# An antibody Fv against a Rho termination factor-like domain

The starting design is an antibody Fv modelled against a Rho termination factor-like N-terminal domain-containing protein. It sits mainly on the target's acidic C-terminal helix and the loop leading into it. All structures and binding outcomes here are computed, not measured.

Target sequence: MFRLVRLNVECVVNDEDARDILINQGYELIEDKEQKSYTDEESQNDLNKLTLEQLKALAEERGIEVPSKIKKDDLVEILEEME

Starting Fv: VH: QVQLTESGPGLVAPSQSLSITCTVSGFSLTRFRVHWVRQPPGKGLEWLVVITPKGDTDYNSALKSRLSISKDNSKSQVFLKMNSLQTDDTAMYYCARGYFLDYWGQGTTLTVSS VL: DIELTQSPATLSVTPGDSVSLSCRASQSVDDMLHWYQQKSHESPRLLIKYASILQSGIPSRFSGSGSGTDFTLSINSVETEDFGMYFCQQLQSDLITFGGGTKLEIK

In silico complex, binder last:
Amino acid sequence: MFRLVRLNVECVVNDEDARDILINQGYELIEDKEQKSYTDEESQNDLNKLTLEQLKALAEERGIEVPSKIKKDDLVEILEEME
Amino acid sequence: QVQLTESGPGLVAPSQSLSITCTVSGFSLTRFRVHWVRQPPGKGLEWLVVITPKGDTDYNSALKSRLSISKDNSKSQVFLKMNSLQTDDTAMYYCARGYFLDYWGQGTTLTVSS
Amino acid sequence: DIELTQSPATLSVTPGDSVSLSCRASQSVDDMLHWYQQKSHESPRLLIKYASILQSGIPSRFSGSGSGTDFTLSINSVETEDFGMYFCQQLQSDLITFGGGTKLEIK
């Protein structure tokens, strides 16, 4: 069983071919079963794993305007404080 | 429960240096930035400086030559130093948390007088 | 430097009145304009983020509007606990400034 995540969307697949298709689409494999149990504190670290481009897309989805030259770390702080 | 508490000397002579401590609880300095903001008696708010979770700093350009900020993450403390104090530095000094300054301390009064 | 000009400097009203407070920026800040309340002998309190987004725990009688250079804080049916100072603040990556404030006082 393979669990993959992209942004805040998770997919679970049972075969390696489906896993590889999702990886090619930009999903990241979650390799450890202990990571299936997310807490609020664990979810706070997920934003740091995203690229600046992915974080800007998330801000746009949430209706949050950000400076074009914003640093990744600052955008993570904004998104965490807007939740 | 998020809390910030400022502590400082209260009264300082001109030309001396100020050291004020912001002690925080209910959150980590590795996840939230902290600002210093002052308010002269009967006047508005003046932003002074920020320190980010990673330790980057940004200063009010008019005061930059006299200010420094640092922190100790393990002690949950943020430190403000201001050199060459003058009487117009008399104010209430606040620390505040976050990108949006969502929690503030009660403030500590600094009086600069001979 | 971005200046924030708040008007009026003082606004005297009776509880139950509806009021609007103005903040004008010297240059565009898009919607990156935030509002704070400060009651007598208290620390400031965040009211509104990004011109119009109400902070958690703030009563719905408060609202904000505007973009660019002209911003408004509105209070629908002022209550006795609403009297005090109101500050606007711009928050761009390298510069944070506050407006001079508007005092809301009982008539």

Binder residues carry H: or L: for the heavy or light chain, and target residues have no prefix. Numbering is sequential along each chain and follows no antibody scheme.

The heavy chain covers the helix. H:Arg33 forms salt bridges with Asp74 and Glu77, H:Lys54 pairs with Asp73, and H:Tyr99 and H:Phe100 rest against Ile78. The light chain takes the loop, with L:Tyr50 on Ile64 and L:Met32 on Pro67. Each mutant is made from, and compared with, the baseline, meaning the best design so far.

1. L:M32Y puts an aromatic ring in place of the CDR-L1 methionine lying against Pro67. The takeaway is that predicted binding deteriorates. The mutant cannot be placed reliably on the target, so there are no contacts to explain why. The starting design remains the baseline.

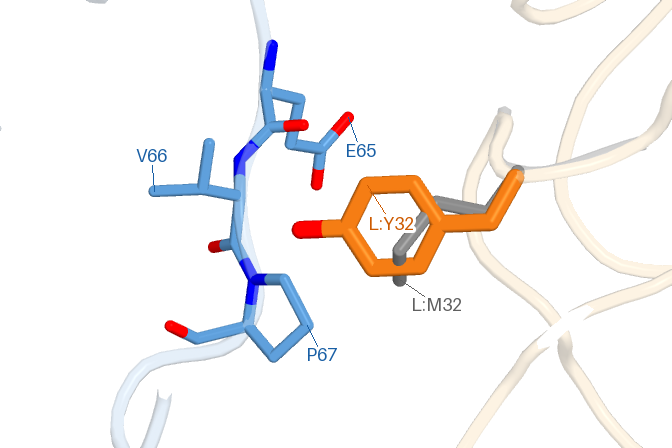
L:M32Y near Glu65, Val66 and Pro67, with the old side chain gray, the new one orange and target residues blue. Dashes in these pictures mark polar contacts in a single prediction; the discussion ignores those that don't recur across predictions.

2. H:D102S, L:D31I and L:I53Q come together. The two aspartates sit close to like charges, Glu81 and Glu65 respectively, while L:Ile53 touches Met82. Predicted binding is improved, and this mutant becomes the baseline. In a shifted pose, H:Ser102 grazes Glu81, L:Ile31 meets Pro67, and L:Gln53 hydrogen-bonds to the Glu65 backbone. H:Phe100 gains Ile64 but loses its hold on Glu81. Less charge repulsion and the new hydrogen bond are plausible reasons, though no single substitution can take the credit.

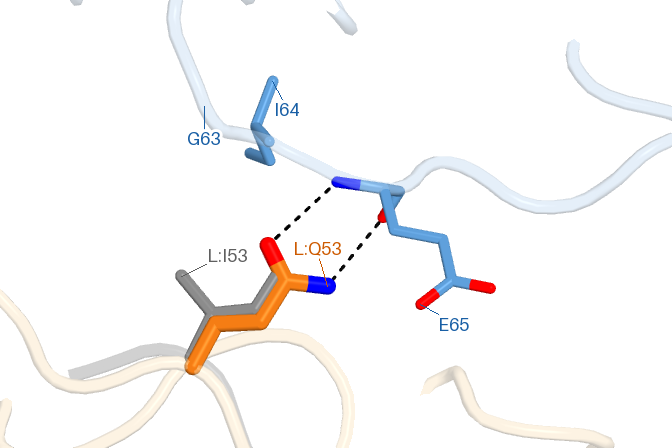
L:I53Q beside Gly63, Ile64 and Glu65.

3. L:Q53M replaces the CDR-L2 amide bonded to the Glu65 backbone with a nonpolar side chain of similar length. In the prediction, this seems to hurt binding. Methionine lies against Ile64 and Glu65, and H:Phe100 loses contact with Ile64. A few contacts appear elsewhere, but they apparently do not make up for the missing backbone hydrogen bond.

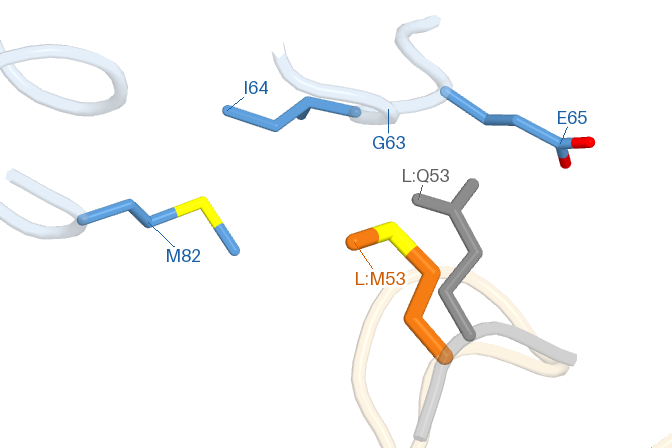
L:Q53M with Gly63, Ile64, Glu65 and Met82.

4. H:G98A, H:F100I and L:Q53Y alter a glycine at the edge of Glu81, the ring covering Ile64 and Ile78, and the glutamine bonded to Glu65. Computed binding deteriorates sharply, and no dependable pose emerges. Losing the ring, losing the amide or restricting the CDR-H3 backbone could each contribute.

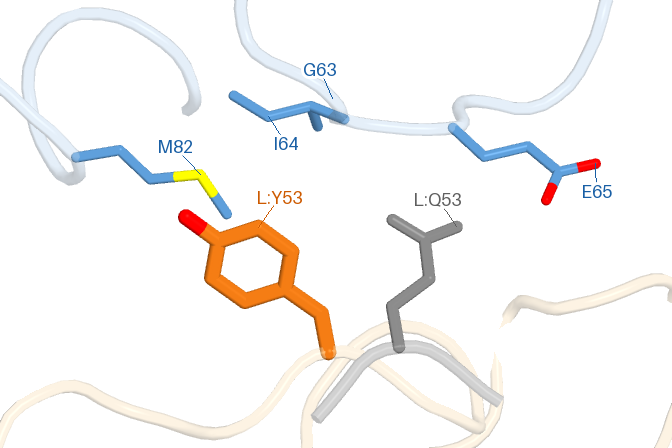
L:Q53Y with Gly63, Ile64, Glu65 and Met82.

5. H:F32Y, L:Y50S and L:Q53P change both chains. H:Phe32 contacts Glu80 and Glu81, L:Tyr50 spans Ile64, Val66, Pro67 and Ile78, and L:Gln53 holds the Glu65 backbone. Modelled binding is severely impaired. The pose moves, H:Tyr32 retains Glu81, and L:Ser50 and L:Pro53 hardly reach the target loop. The likeliest cost is in CDR-L2, which gives up both a broad hydrophobic contact and a hydrogen bond, but the effects are not separated.

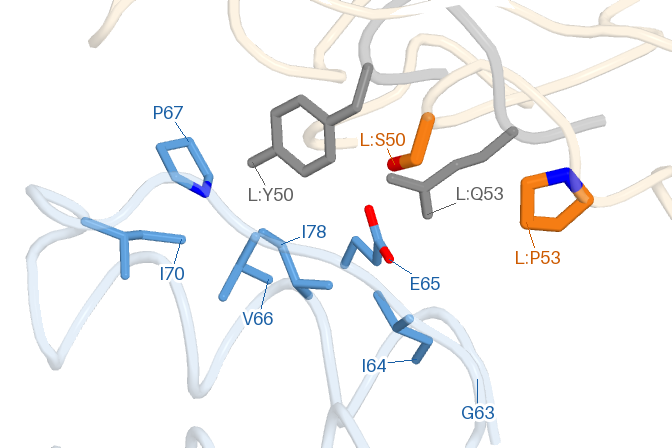
L:Y50S and L:Q53P with the Gly63 to Pro67 stretch, Ile70 and Ile78.

6. H:R31K exchanges one positive residue for another where CDR-H1, in the baseline, forms a salt bridge with Glu80. This seems not to matter for predicted binding, and arginine stays. Lysine only brushes Gln44, Glu77 and Glu80, which suggests that this salt bridge is worth little.

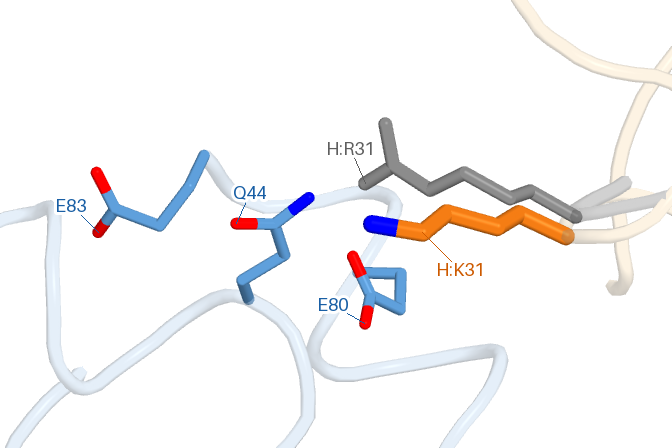
H:R31K near Gln44, Glu80 and Glu83.

7. H:Y99R puts a positive charge in CDR-H3, where tyrosine lies against Asp74 and Ile78 and hydrogen-bonds through its backbone to Glu81. The upshot is a large drop in predicted binding. The mutant finds no convincing placement. Arginine might look suited to an acidic helix, but this position probably needs a ring over Ile78 more than it needs a charge.

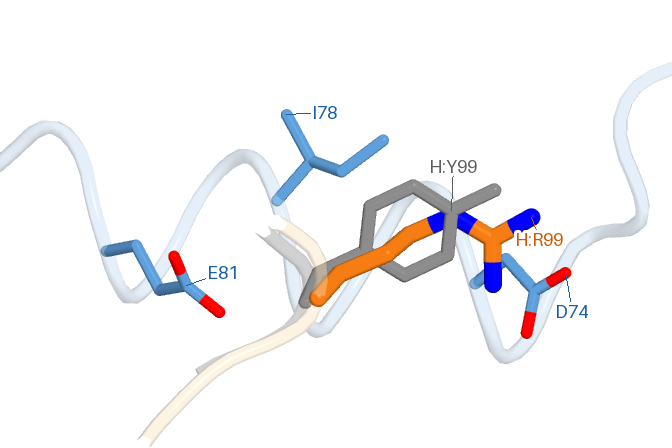
H:Y99R with Asp74, Ile78 and Glu81.

8. H:F32L trades the ring against Glu80 and Glu81 for a smaller, branched side chain. Binding to the target is predicted to improve, and the substitution joins the baseline. Leucine keeps both contacts and adds Glu77. H:Phe100 regains its contact and backbone hydrogen bond with Glu81, and H:Ser102 also bonds to that glutamate. The smaller residue may let the helix settle closer to CDR-H3.

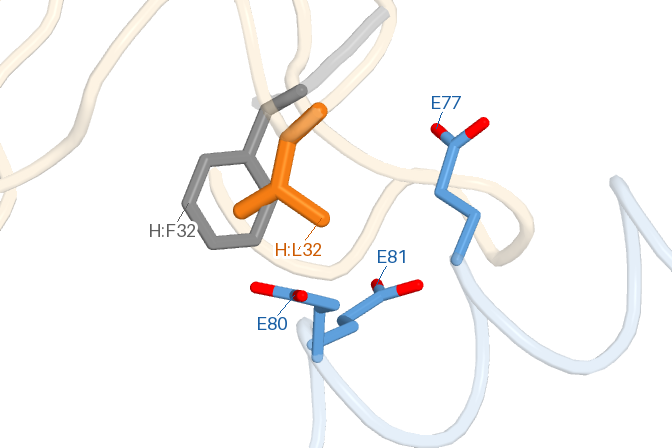
H:F32L with Glu77, Glu80 and Glu81.

9. H:R31G, H:K54P and H:F100Y remove the salt-bridge partners of Glu80 and Asp73 and add a hydroxyl to the ring touching Ile64, Ile78 and Glu81. Together they seem to hurt computed binding badly. The pose is too uncertain to read. Glycine and proline may disturb their loops, and a hydroxyl may be poorly accommodated among the target's isoleucines.

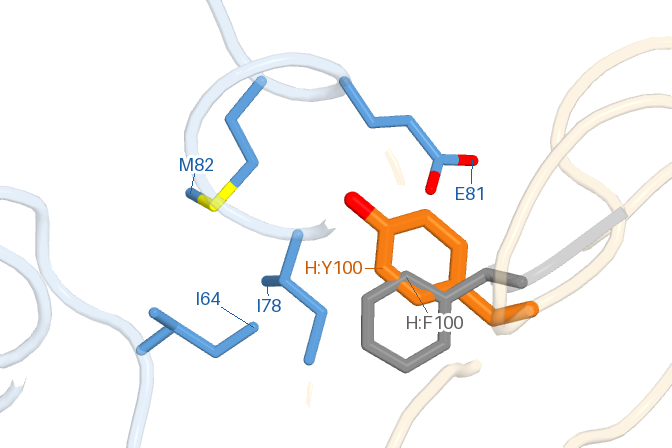
H:F100Y with Ile64, Ile78, Glu81 and Met82.

10. H:R31L, H:R97K and H:G98P change the partner of Glu80 and two residues at the base of CDR-H3. Both of those skim Glu81, and the glycine also skims Glu77. Predicted binding deteriorates greatly, with no trustworthy pose. Proline is a natural suspect because it forbids many backbone angles open to glycine, but it is not tested alone.

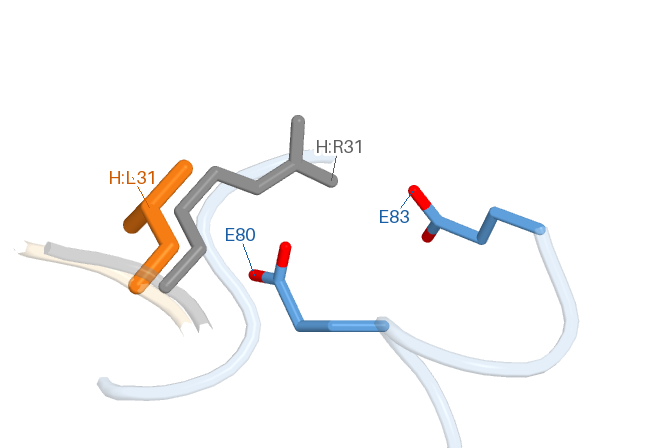
H:R31L near Glu80 and Glu83.

11. H:K54Y and L:Q53A replace the lysine paired with Asp73 and the glutamine that touches Ile64 and bonds to the Glu65 backbone. Binding is expected to be strongly impaired. Tyrosine still touches Asp73 and alanine still touches Ile64, but both polar interactions are gone. Simple contact appears to be a poor replacement at one or both sites.

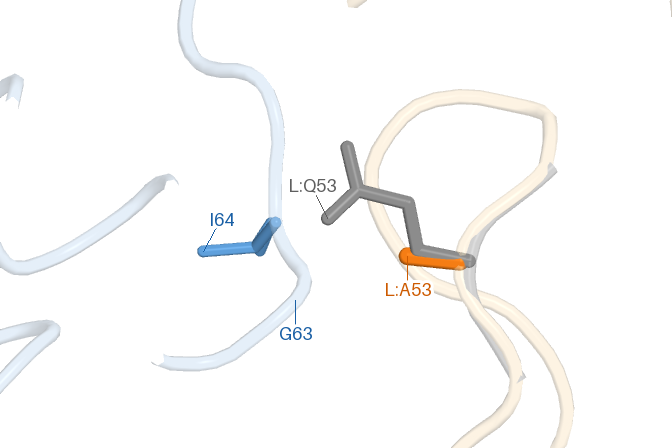
L:Q53A beside Gly63 and Ile64.

12. H:Y99N substitutes a small amide for the ring over Asp74 and Ile78. The calculation suggests that this hurts binding a great deal. Asparagine keeps the backbone hydrogen bond to Glu81 and still reaches Ile78, but loses Asp74. A new bond from H:Arg97 to the Glu81 backbone does not compensate. Taken with the arginine mutant, this points to the broad aromatic surface as what matters.

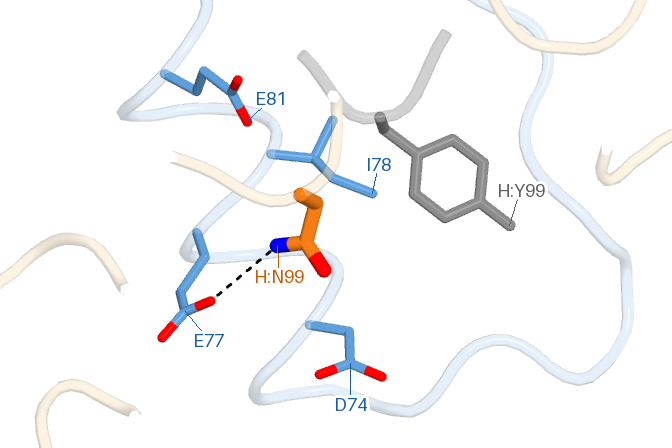
H:Y99N with Asp74, Glu77, Ile78 and Glu81.

13. L:M32Y is tried on the current baseline, where the methionine still rests on Pro67. The result is that modelled binding deteriorates. Tyrosine keeps the Pro67 contact, but L:Tyr50 loses Ile64, so the larger side chain may be disturbing the light chain's fit against the loop.

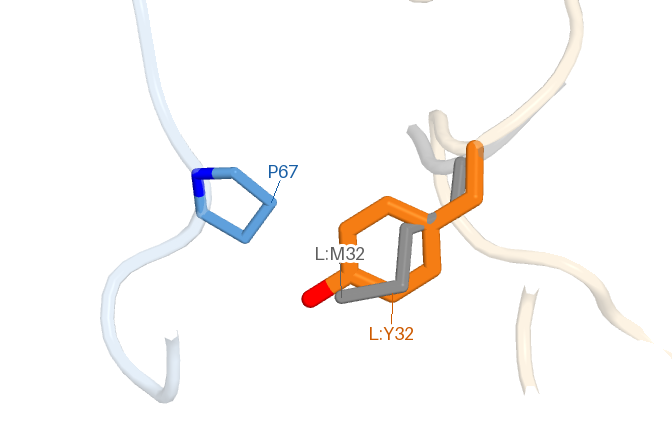
L:M32Y beside Pro67.

14. H:L32W and L:D30Y enlarge the leucine lying against Glu77, Glu80 and Glu81 and an aspartate that scarcely reaches Pro67. Predicted binding is heavily impaired, and the complex has no reliable arrangement. Since leucine outperforms phenylalanine at H:32, crowding by tryptophan is plausible, although the light-chain substitution may contribute.

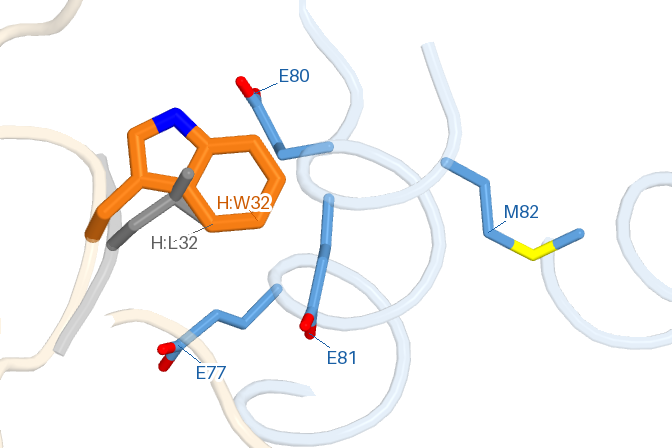
H:L32W with Glu77, Glu80, Glu81 and Met82.

15. H:R33Q neutralizes the arginine that bridges Asp74 and Glu77 and also bonds to Glu77 through its backbone. This appears to hurt binding in the model. Glutamine stays against Glu77 but makes none of those polar interactions. A positive charge between two carboxylates on successive helical turns is probably what this site rewards.

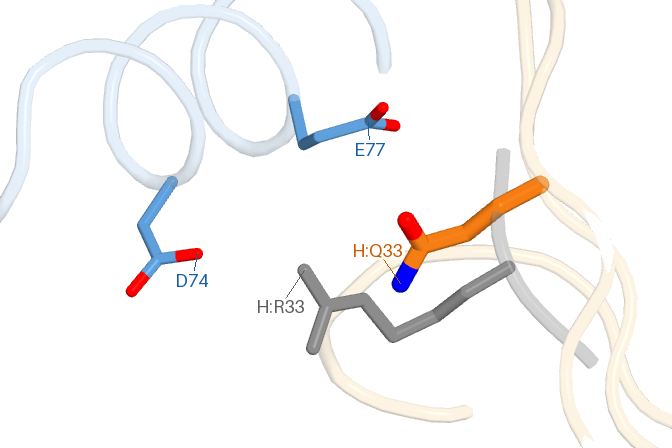
H:R33Q with Asp74 and Glu77.

16. H:R31I puts a branched hydrophobic residue in place of the arginine paired with Glu80. Here predicted binding holds steady, and the baseline is unchanged. Isoleucine leans against Glu80 without any charge pairing. As with lysine, the salt bridge looks dispensable, unlike those of H:Arg33.

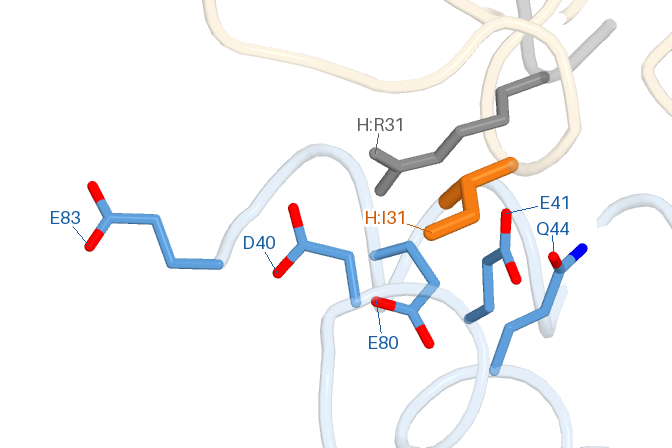
H:R31I near Asp40, Glu41, Gln44, Glu80 and Glu83.

17. H:R31M and H:L32D replace that same partner of Glu80 and the leucine among Glu77, Glu80 and Glu81. Computed binding is greatly impaired, and no pose is well defined. Because H:31 tolerates lysine and isoleucine, suspicion falls on an aspartate facing a cluster of glutamates, though the pair does not prove it.

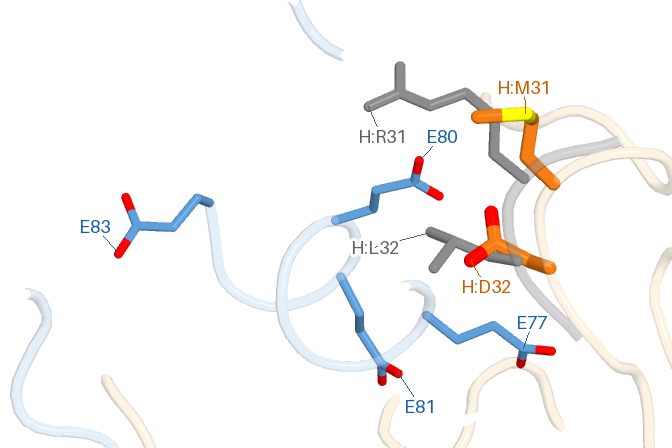
H:R31M and H:L32D with Glu77, Glu80, Glu81 and Glu83.

18. L:M32Y and L:L91N change the methionine on Pro67 and a CDR-L3 leucine with no consistent target contact. The pair seems to help predicted binding and becomes the baseline. Tyrosine lies against Pro67, while L:Asn91 makes no lasting contact with the target either. L:M32Y alone is unfavorable on the same background, so L:L91N makes the difference when the tyrosine is present. The contacts do not show how. Asparagine may help accommodate the ring within the Fv, but it is never tested without it.

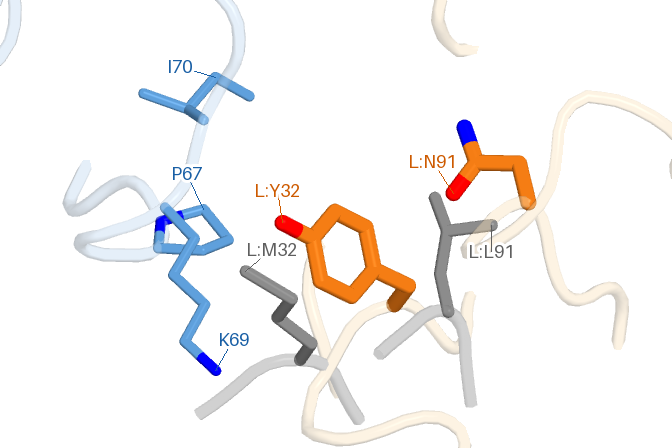
L:M32Y and L:L91N with Pro67, Lys69 and Ile70.

The best design overall is mutant 18, which carries H:F32L, H:D102S, L:D31I, L:M32Y, L:I53Q and L:L91N. It is predicted to bind far better than the starting Fv, and its interface is modelled with moderate confidence.

Final Fv: VH: QVQLTESGPGLVAPSQSLSITCTVSGFSLTRLRVHWVRQPPGKGLEWLVVITPKGDTDYNSALKSRLSISKDNSKSQVFLKMNSLQTDDTAMYYCARGYFLSYWGQGTTLTVSS VL: DIELTQSPATLSVTPGDSVSLSCRASQSVDIYLHWYQQKSHESPRLLIKYASQLQSGIPSRFSGSGSGTDFTLSINSVETEDFGMYFCQQNQSDLITFGGGTKLEIK

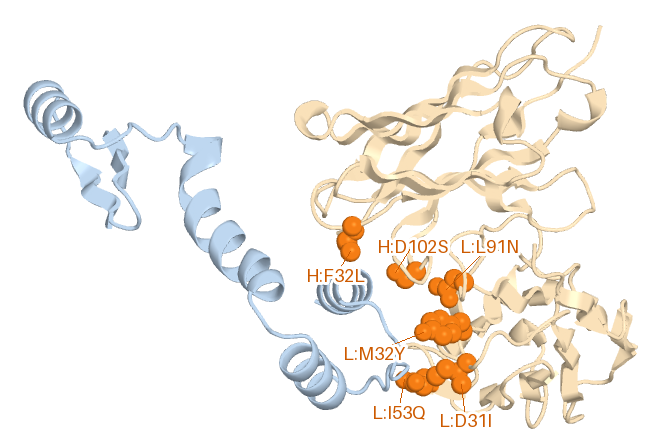
The final complex, with the target pale blue, the binder pale orange and side chains that differ from the start as orange spheres.

The predictions favor an aromatic center over the target's hydrophobic patch: H:Tyr99 on Ile78, H:Phe100 across Ile64 and Ile78, and L:Tyr50 reaching both isoleucines along with Val66 and Pro67. The evidence is most direct for H:Tyr99, since the other two change only in combinations. Around this center, they favor a positive H:Arg33 between Asp74 and Glu77 and a hydrogen-bonding L:Gln53 at the Glu65 backbone. H:Lys54 opposite Asp73 is probably worth keeping too, whereas H:31 tolerates losing its salt bridge.

Elsewhere, the models prefer a medium-sized aliphatic residue at H:32 and, as part of a combined change, neutral residues at H:102 and L:31. Tyrosine at L:32 is favored only alongside L:Asn91. The things to avoid appear to be carboxylates facing the target's glutamates, bulky rings at H:32, and the loss of central aromatics, even for a complementary charge. Every mutant with a new proline in a binding loop also fares poorly in prediction, though always in the company of other substitutions.